# Editing an antibody Fv against a DUF1934 protein

The binder covers a patch of strands and adjoining loops on a DUF1934 domain-containing protein from Paenibacillaceae. The surface mixes aromatic and aliphatic side chains with charged and polar ones.

Target: MNHKQGVTITLESKQDGESIALTYSGEWFIKENSFYIRYAEQTELGEVRNLLRYEHQMLSHSRKGAVNSEQIYALGIRRSGYYDNKVVKFELDAHTSELLLLHNDEVMMDELPTKLPFTLEWTYDLFVGEQLTGQFSNRLIIQEG

Starting design: VH: QVQLQQSGPGLVKPSGTLSLTCAVSGASISNDDVLSWVRQSPGRGLEWIGGIFVGLPTVYSPSLKSRVTMSVDQPKNQFSLHLTSVTAADTAVYYCARQHSVSVYWGQGTLVTVSS VL: DIQLTQSPSSLSVSVGDRVTITCRASQAINGYIAWYQQKPGKAPKLLLYAVSNLQSGVPSRFSGSGSGTDFTLTISSLQPEDFATYYCQHNGAYPFFGGGTKVEIK

Structure prediction before any mutation:
């Protein structure tokens, strides 16, 4: 059964000791062997629709609208993505060293969450060509809406 | 009105560190902004130093990478440039720039002279 | 890294002339080209982004074109206020500028 649920989404991003947190309203649903998080960013020049898909050891993040980007975070693997804000366009790679799904601050050993709240954490190095540009850590907290 | 205001010393001793700050007013620095520093030596062309893709990578010019650090302070709505081990070749007008969507805003420029 | 070569480095022209400035990339680009105008003592001003899109407030006599390695800025009928130095920029991850083209009114 495809089951969509309204959720509050908090994205905490950390780069080089600096942290930013943003909160959105969106949807969480499970389909086959994946879960999906969907939310919209509202910007001065338009909407950016976000879709995250989690499947064992892999997270994909797609952004469409005023910004177009796609990035795949596969545990232990360097994967190519792109960023395009209509003025600047380039490719970037993420090498993911950590991808964890948590419930009640405990790492879940099972594939998919069945209860809220849950947290997804991932850590990666970001490359532009041969240049390592930094290390990032994200924490995505999904709560009842 | 979005404005970029630069601050920092205009005179730096050789082997010292050039430090500049760019303060943004009239808008908040947000994700997907591109924050850049560009310099121009007297009578010369524009040279890109580096850029912060907010929420994404910081990328530096390969020729300056070993000496340059850039950072953003979103709560203070500012971003900064640090260039170490300066020589006379680093004497230039330094500009900050902010790209937000299709618009690019520039600071007023700061002449930094490297002299003993 | 993609290097940009502008030509000519300078030119002398009359009001009303059609001006074409060329920007050549060292290899085919997968990003966008922007064009800037700079007058003495001023910060650069964006004219065109993503090859051919005119920035708000820029006169329609300015246009851009190109693909692959070859890009152009055209001023269809030069005006006295168009005396300036023009720069192309590759808007990829390493957004280097071209060397500039100084346009002088004859």
């Amino acid at each position: 059964m495809n089951h969509k649920q309204g959720v509050t989404i908090t994205l905490e991003s950390k780069q080089d000791g600096e942290s930013i947190a943003l909160t959105y309203s969106g949807e969480w649903f499970i389909k086959e062997n994946s879960f999906y998080i969907r939310y919209a960013e509202q910007t001065e020049l338009g909407e950016v629709r976000n879709l995250l898909r989690y499947e064992h050891q892999m997270l994909s993040h797609s952004r469409k609208g005023a910004v177009n980007s796609e990035q795949i975070y596969a545990l232990g693997i360097r994967r190519s993505g792109y960023y395009d804000n209509k003025v600047v366009k380039f490719e970037l790679d993420a090498h993911t060293s950590e991808l964890l799904l948590l419930h009640n601050d405990e790492v879940m050993m099972d594939e998919l969450p069945t209860k809220l709240p849950f947290t997804l954490e991932w850590t990666y190095d970001l490359f532009v060509g041969e240049q390592l540009t930094g290390q990032f850590s994200n924490r995505l907290i999904i709560q009842e809406g | 009105q979005v404005q970029l205001q630069q601050s920092g010393p205009g005179l730096v001793k050789p082997s010292g560190t050039l430090s500049l700050t760019c303060a943004v007013s009239g808008a908040s620095i947000s994700n997907d902004d591109v924050l850049s520093w560009v310099r121009q030596s007297p009578g010369r062309g524009l040279e890109w130093i580096g850029g912060i893709f907010v929420g994404l990578p910081t990328v530096y010019s390969p020729s300056l990478k070993s000496r340059v650090t850039m950072s953003v302070d979103q709560p203070k709505n500012q971003f900064s440039l640090h260039l170490t081990s300066v020589t006379a070749a680093d004497t230039a007008v330094y500009y900050c720039a902010r790209q937000h969507s299709v618009s690019v805003y520039w600071g007023q420029g700061t002449l930094v002279t490297v002299s003993s | 890294d993609i290097q940009l070569t502008q030509s000519p480095s300078s030119l002398s022209v009359s009001v009303g002339d059609r001006v074409t400035i060329t920007c050549r990339a060292s290899q085919a680009i997968n990003g966008y080209i922007a064009w800037y105008q700079q007058k003495p003592g001023k910060a650069p001003k964006l004219l065109l982004y993503a090859v051919s899109n005119l920035q708000s407030g820029v006169p329609s006599r300015f246009s851009g074109s190109g693909s692959g390695t070859d890009f152009t800025l055209t001023i269809s009928s030069l005006q006295p206020e168009d005396f300036a130095t023009y720069y192309c920029q590759h808007n990829g991850a390493y957004p280097f500028f071209g060397g500039g083209t100084k346009v002088e009114i004859k």

All structures and binding changes here are computed, not measured. Numbering runs sequentially along each chain, not by an antibody scheme. Each step edits the working design, the best so far, and is compared with it.

## Heavy-chain S101Y

Q: Heavy-chain Ser101, in CDR-H3, rests on target Leu45. Does S101Y improve binding, or is it a liability?

A: It is predicted to improve binding and joins the working design. Tyrosine keeps target Leu45 and adds Thr43 and Val67, probably because its ring spans loops that serine cannot.

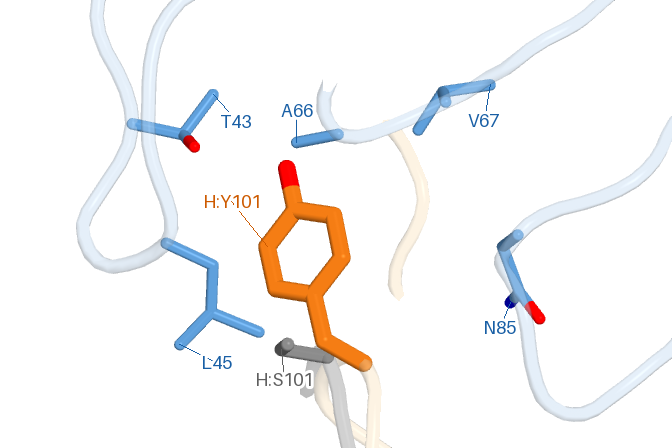
Heavy-chain S101Y near target Thr43, Leu45 and Val67, with the old side chain gray, the new orange and target residues blue. These views use one predicted model apiece and draw its polar contacts as dashes; a bond that most other predictions lack is treated as absent in the text.

## Heavy-chain L56W + Y101I

Q: Heavy-chain Leu56, in CDR-H2, touches target Tyr83, while heavy-chain Tyr101 covers target Thr43, Leu45 and Val67. How would L56W + Y101I change engagement?

A: Modelled engagement weakens greatly, so both are dropped. Tryptophan adds target Ser69, Leu92 and a backbone hydrogen bond to Gln15, but isoleucine keeps only Leu45. Lost coverage or tryptophan's bulk could be responsible.

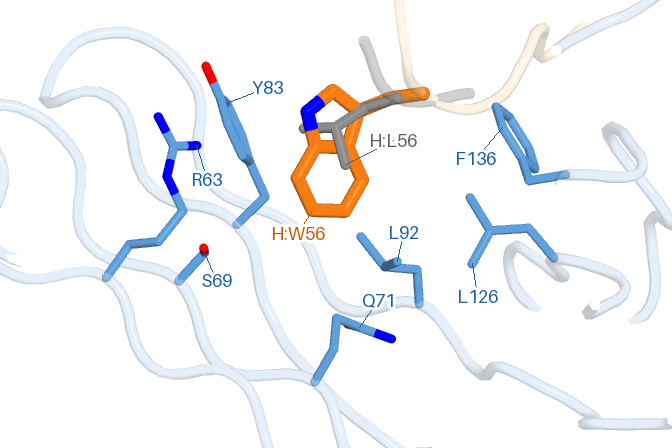
Heavy-chain L56W near target Ser69, Tyr83 and Leu92.

## Heavy-chain Y60S

Q: The backbone of heavy-chain Tyr60, in CDR-H2, hydrogen-bonds to target Gln131. How does the Y60S variant bind?

A: Predicted binding is about the same, and tyrosine stays. Serine makes no lasting contact, suggesting that the bond contributes little.

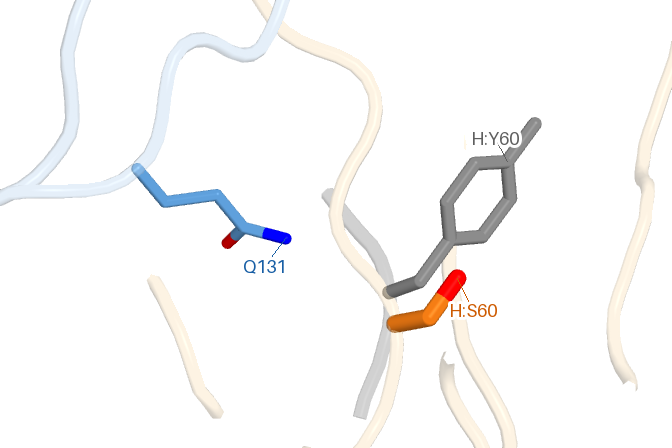
Heavy-chain Y60S near target Gln131.

## Heavy-chain P57L + light-chain V51A

Q: Heavy-chain Pro57, in CDR-H2, lies against target Phe90, Leu126, Val128 and Thr133. Light-chain Val51, in CDR-L2, has no stable contact. Does P57L + V51A help or hurt?

A: The pair is predicted to help, and both are kept. Leucine touches target Phe90 and Leu126; alanine makes no stable contact. Heavy-chain Phe53, Leu56 and Gln99 newly reach target Tyr83, Leu92 and Asn85, respectively. Removing proline may let the loop settle, but neither edit is tested alone.

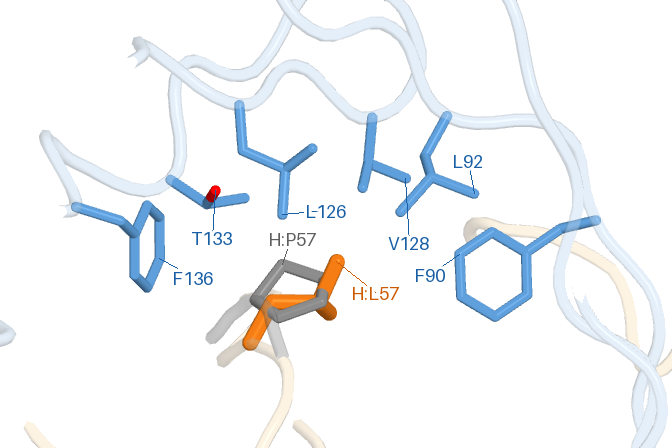
Heavy-chain P57L near target Phe90 and Leu126.

## Heavy-chain F53E + light-chain Y32R

Q: Heavy-chain Phe53, in CDR-H2, meets target Tyr83, Val88 and Phe90. Light-chain Tyr32, in CDR-L1, hydrogen-bonds to target Asp84 and lines Lys86 through Lys89. What would F53E + Y32R do to engagement?

A: Predicted engagement falls sharply, and the pair is discarded. No reliable pose emerges. Putting charges against nonpolar surface is plausibly costly, though the edits cannot be separated.

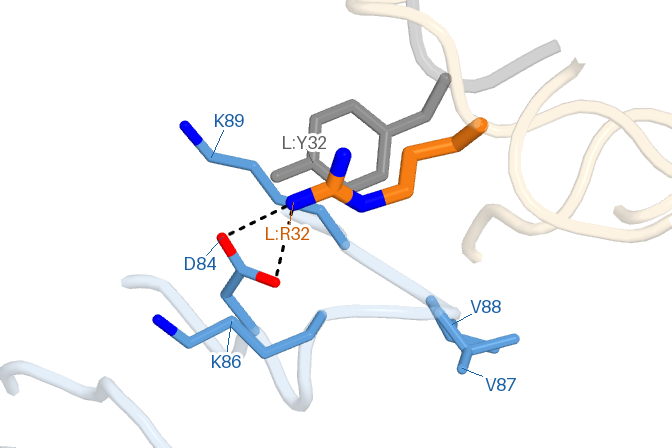
Light-chain Y32R with target Asp84 and Lys86 through Lys89.

## Heavy-chain L57E

Q: Heavy-chain Leu57 touches target Phe90 and Leu126. How does the L57E variant compare?

A: It is expected to bind about equally, so leucine remains. Glutamate keeps target Phe90 and hydrogen-bonds to Thr133, whose backbone now pairs with heavy-chain Thr58. These polar contacts may offset the loss of leucine.

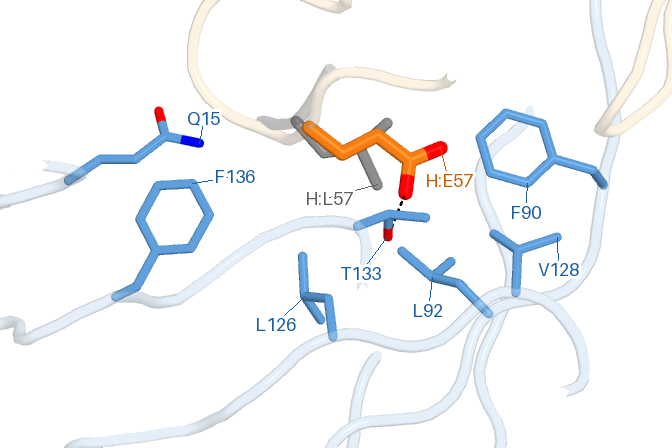
Heavy-chain L57E near target Phe90, Leu126 and Thr133.

## Heavy-chain Y60E + light-chain Y32W

Q: Heavy-chain Tyr60 bonds through its backbone to target Gln131, and light-chain Tyr32 bonds to target Asp84 while lining Lys86 through Lys89. Is Y60E + Y32W an improvement or a liability?

A: Neither: it is roughly neutral in the model and is not kept. Both hydrogen bonds disappear, but tryptophan covers the same target residues, hinting that the ring matters more than the hydroxyl.

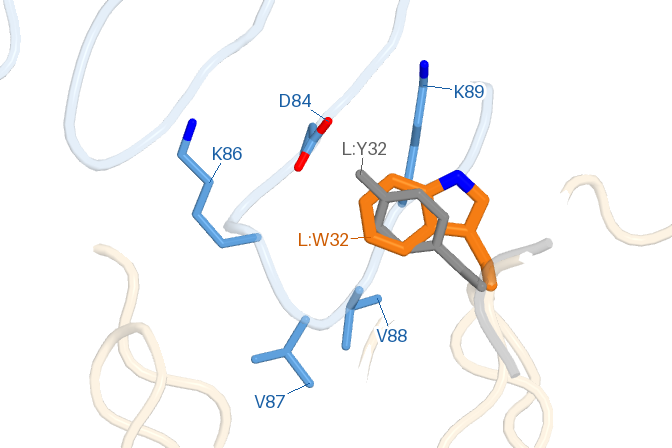
Light-chain Y32W near target Asp84 and Lys86 through Lys89.

## Light-chain Y94F

Q: Light-chain Tyr94, in CDR-L3, touches target Val128 and hydrogen-bonds to its backbone. How would Y94F affect engagement?

A: Computed engagement is essentially unchanged, and the edit is set aside. Phenylalanine retains the packing without the bond, so the hydroxyl seems dispensable.

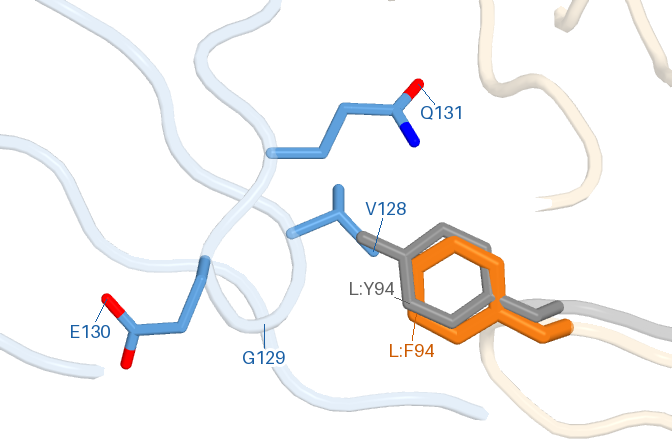
Light-chain Y94F near target Val128.

## Light-chain N91V

Q: Light-chain Asn91, in CDR-L3, touches target Val88 and hydrogen-bonds to the backbones of Val87 and Lys89. How does the N91V variant bind?

A: More weakly, by prediction, so asparagine stays. Valine keeps the target Val88 and Lys89 contacts but trades the Val87 bond for packing. A branched, nonpolar side chain may fit poorly beside the target's polar backbone.

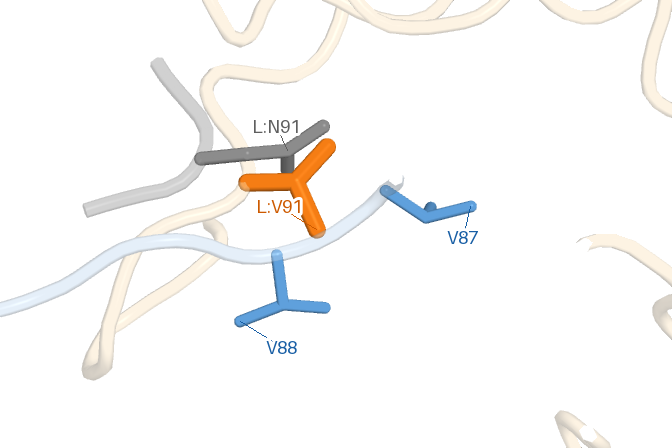
Light-chain N91V near target Val87 and Val88.

## Light-chain Y94R

Q: Light-chain Tyr94 still touches target Val128 and bonds to its backbone. Does Y94R help or hinder binding?

A: It is predicted to help and is carried forward. Arginine only grazes target Val128 and Gln131, and several hydrogen bonds elsewhere vanish, including light-chain Asn91's to target Val87. Meanwhile, heavy-chain residues 57 to 59 close on target Thr133. That shift may contribute, but similar contacts accompany L57E and N91V without benefit, so the cause is uncertain.

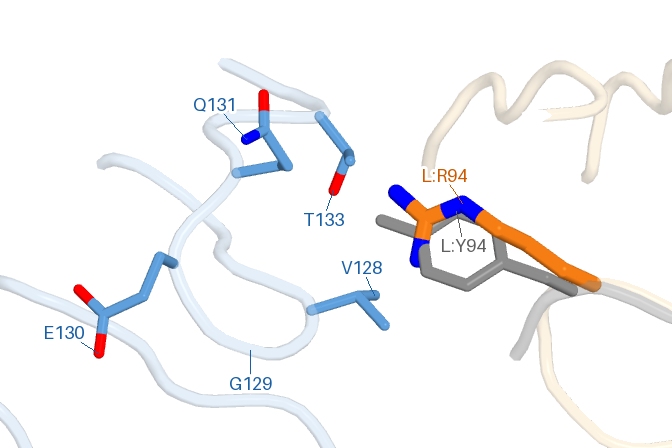
Light-chain Y94R near target Val128, Gln131 and Thr133.

## Heavy-chain F53L + light-chain N91V

Q: Heavy-chain Phe53 meets target Tyr83, Val88 and Phe90, and light-chain Asn91 contacts target Val88 and Lys89. How would F53L + N91V alter engagement?

A: Modelled engagement is far weaker, and neither is kept. Leucine loses target Val88, while valine adds Val87. N91V alone costs less, albeit in an earlier design, so losing the ring probably adds to the harm.

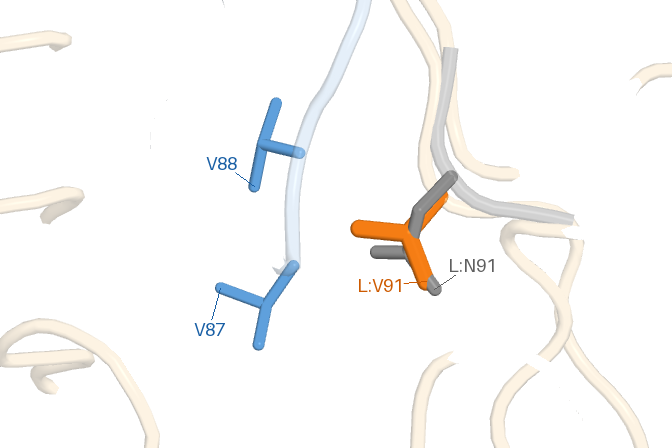
Light-chain N91V, made alongside heavy-chain F53L, near target Val87 and Val88.

## Heavy-chain F53W

Q: Heavy-chain Phe53 sits against target Tyr83, Val88 and Phe90. How does the F53W variant compare?

A: It is predicted to bind much more weakly, so phenylalanine stays. Tryptophan touches the same residues, leaving the drop unexplained by contacts. Taken with F53L, this suggests a site closely fitted to phenylalanine.

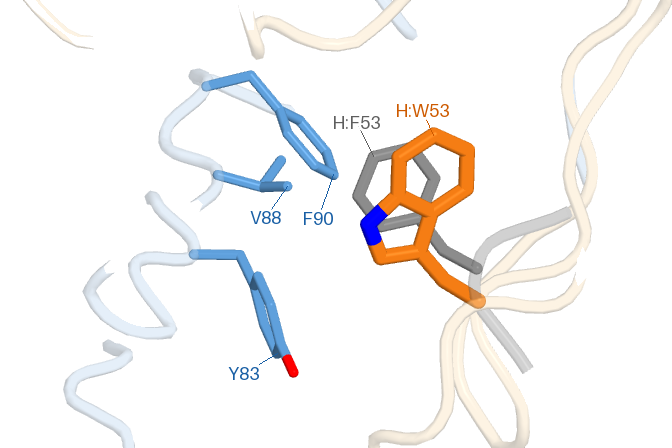
Heavy-chain F53W near target Tyr83, Val88 and Phe90.

## Heavy-chain Y101T

Q: Heavy-chain Tyr101 now covers target Thr43, Leu45, Ala66 and Val67. Is Y101T a gain or a liability?

A: It is a predicted liability and is dropped. Threonine keeps only target Leu45, and heavy-chain His100 loses its hydrogen bond to target Glu44. Like serine and isoleucine, threonine appears too short to bridge these loops.

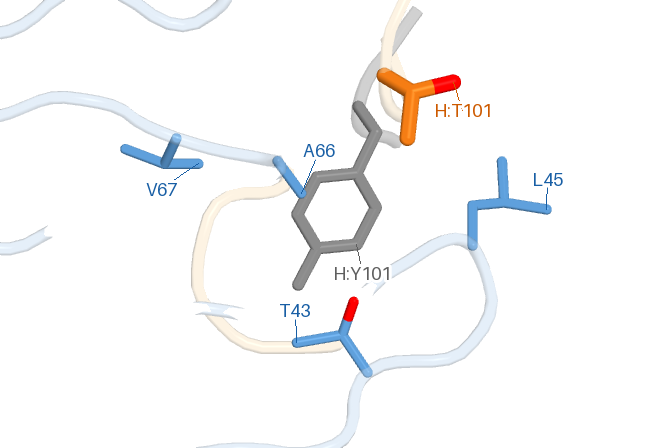
Heavy-chain Y101T near target Thr43, Leu45, Ala66 and Val67.

## Light-chain N30H

Q: Light-chain Asn30, in CDR-L1, just brushes target Lys89. How would N30H change engagement?

A: Computed engagement weakens, so asparagine remains. Histidine's contact is equally faint and offers no explanation, though heavy-chain His100 and Val102 lose packing against target Glu44 and Lys86, respectively.

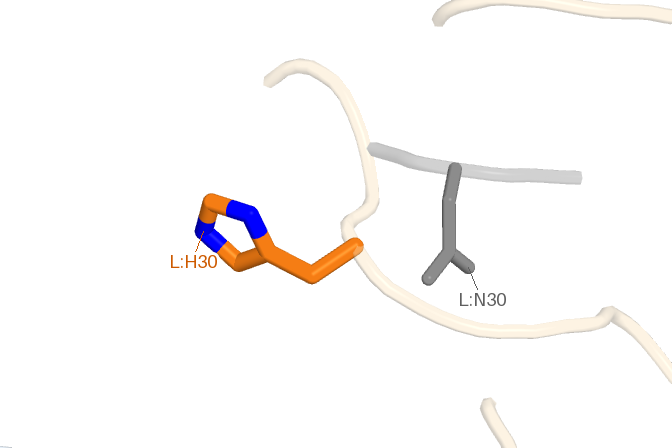
Light-chain N30H, with the old binder laid onto the new pose and no target residue close enough to draw.

## Light-chain Y32N

Q: Light-chain Tyr32 bonds to target Asp84 and lies along Lys86 through Lys89. How does the Y32N variant bind?

A: It is expected to bind more weakly and is not adopted. Asparagine reaches only target Lys89, hydrogen-bonding to its backbone. Since tryptophan appears tolerated, the missing aromatic surface is the likely cost.

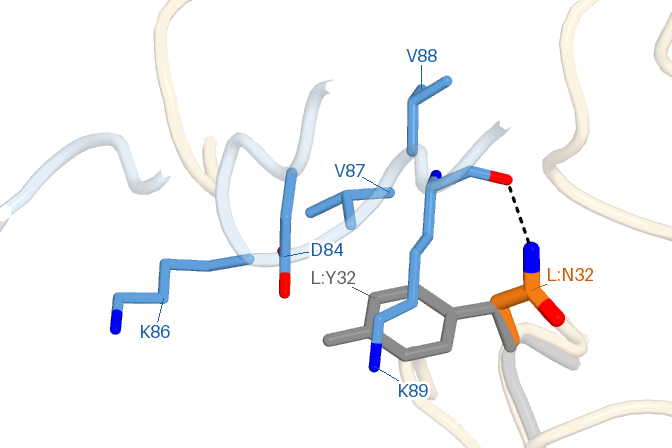
Light-chain Y32N near target Asp84 and Lys86 through Lys89.

## Heavy-chain V102F

Q: Heavy-chain Val102, in CDR-H3, touches target Lys86 and Val87. Does V102F improve binding or impair it?

A: It impairs predicted binding, and valine stays. Phenylalanine adds target Leu45, but heavy-chain Tyr101 loses target Val67, suggesting that the new ring crowds its neighbour.

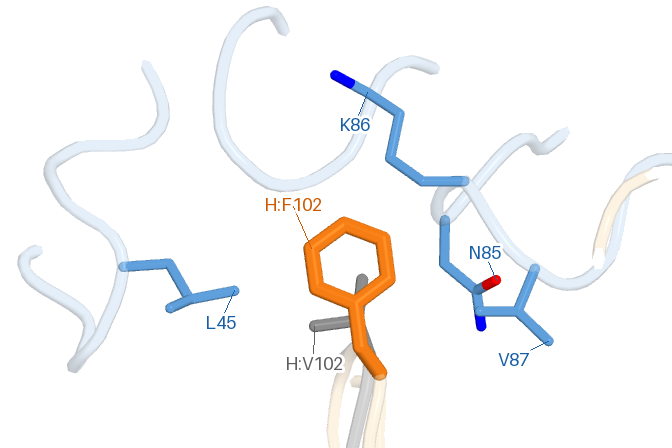
Heavy-chain V102F near target Leu45, Lys86 and Val87.

## The final design

The best design carries heavy-chain P57L + S101Y and light-chain V51A + Y94R. It is predicted to bind far better than the start, with a confidently modelled interface.

Final design: VH: QVQLQQSGPGLVKPSGTLSLTCAVSGASISNDDVLSWVRQSPGRGLEWIGGIFVGLLTVYSPSLKSRVTMSVDQPKNQFSLHLTSVTAADTAVYYCARQHYVSVYWGQGTLVTVSS VL: DIQLTQSPSSLSVSVGDRVTITCRASQAINGYIAWYQQKPGKAPKLLLYAASNLQSGVPSRFSGSGSGTDFTLTISSLQPEDFATYYCQHNGARPFFGGGTKVEIK

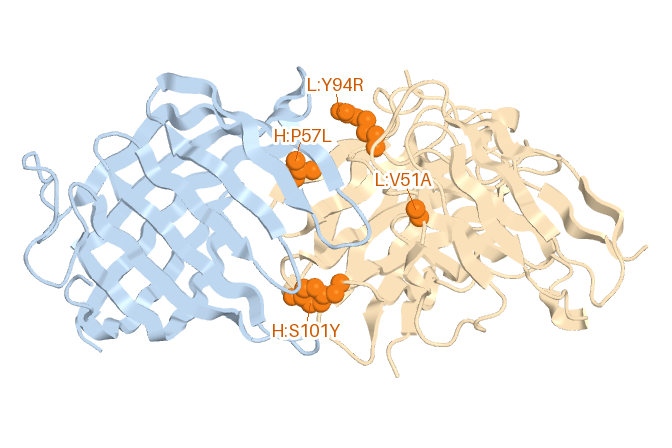
The final complex, with the target pale blue, the binder pale orange and changed side chains as orange spheres.

## What this target wants

The predictions favor aromatic rings at the core positions: heavy-chain Phe53 against target Tyr83, Val88 and Phe90; heavy-chain Tyr101 across the target's Leu45 and Val67 loops; and light-chain Tyr32, or possibly tryptophan, along target Asp84 and Lys86 through Lys89. Heavy-chain Asp32 retains its salt bridge to target Arg63, but its importance is untested.

Around that core, they favor compact heavy-chain Val102 and asparagine at light-chain 30 and 91. The edges seem more forgiving: heavy-chain 57 accepts leucine or glutamate, heavy-chain 60 tolerates substitution, and light-chain 94 does best with arginine despite little direct contact.

The predictions argue against shrinking the core rings, replacing them with charged residues, or adding bulk at heavy-chain 53 or 102, even when contacts are kept or gained.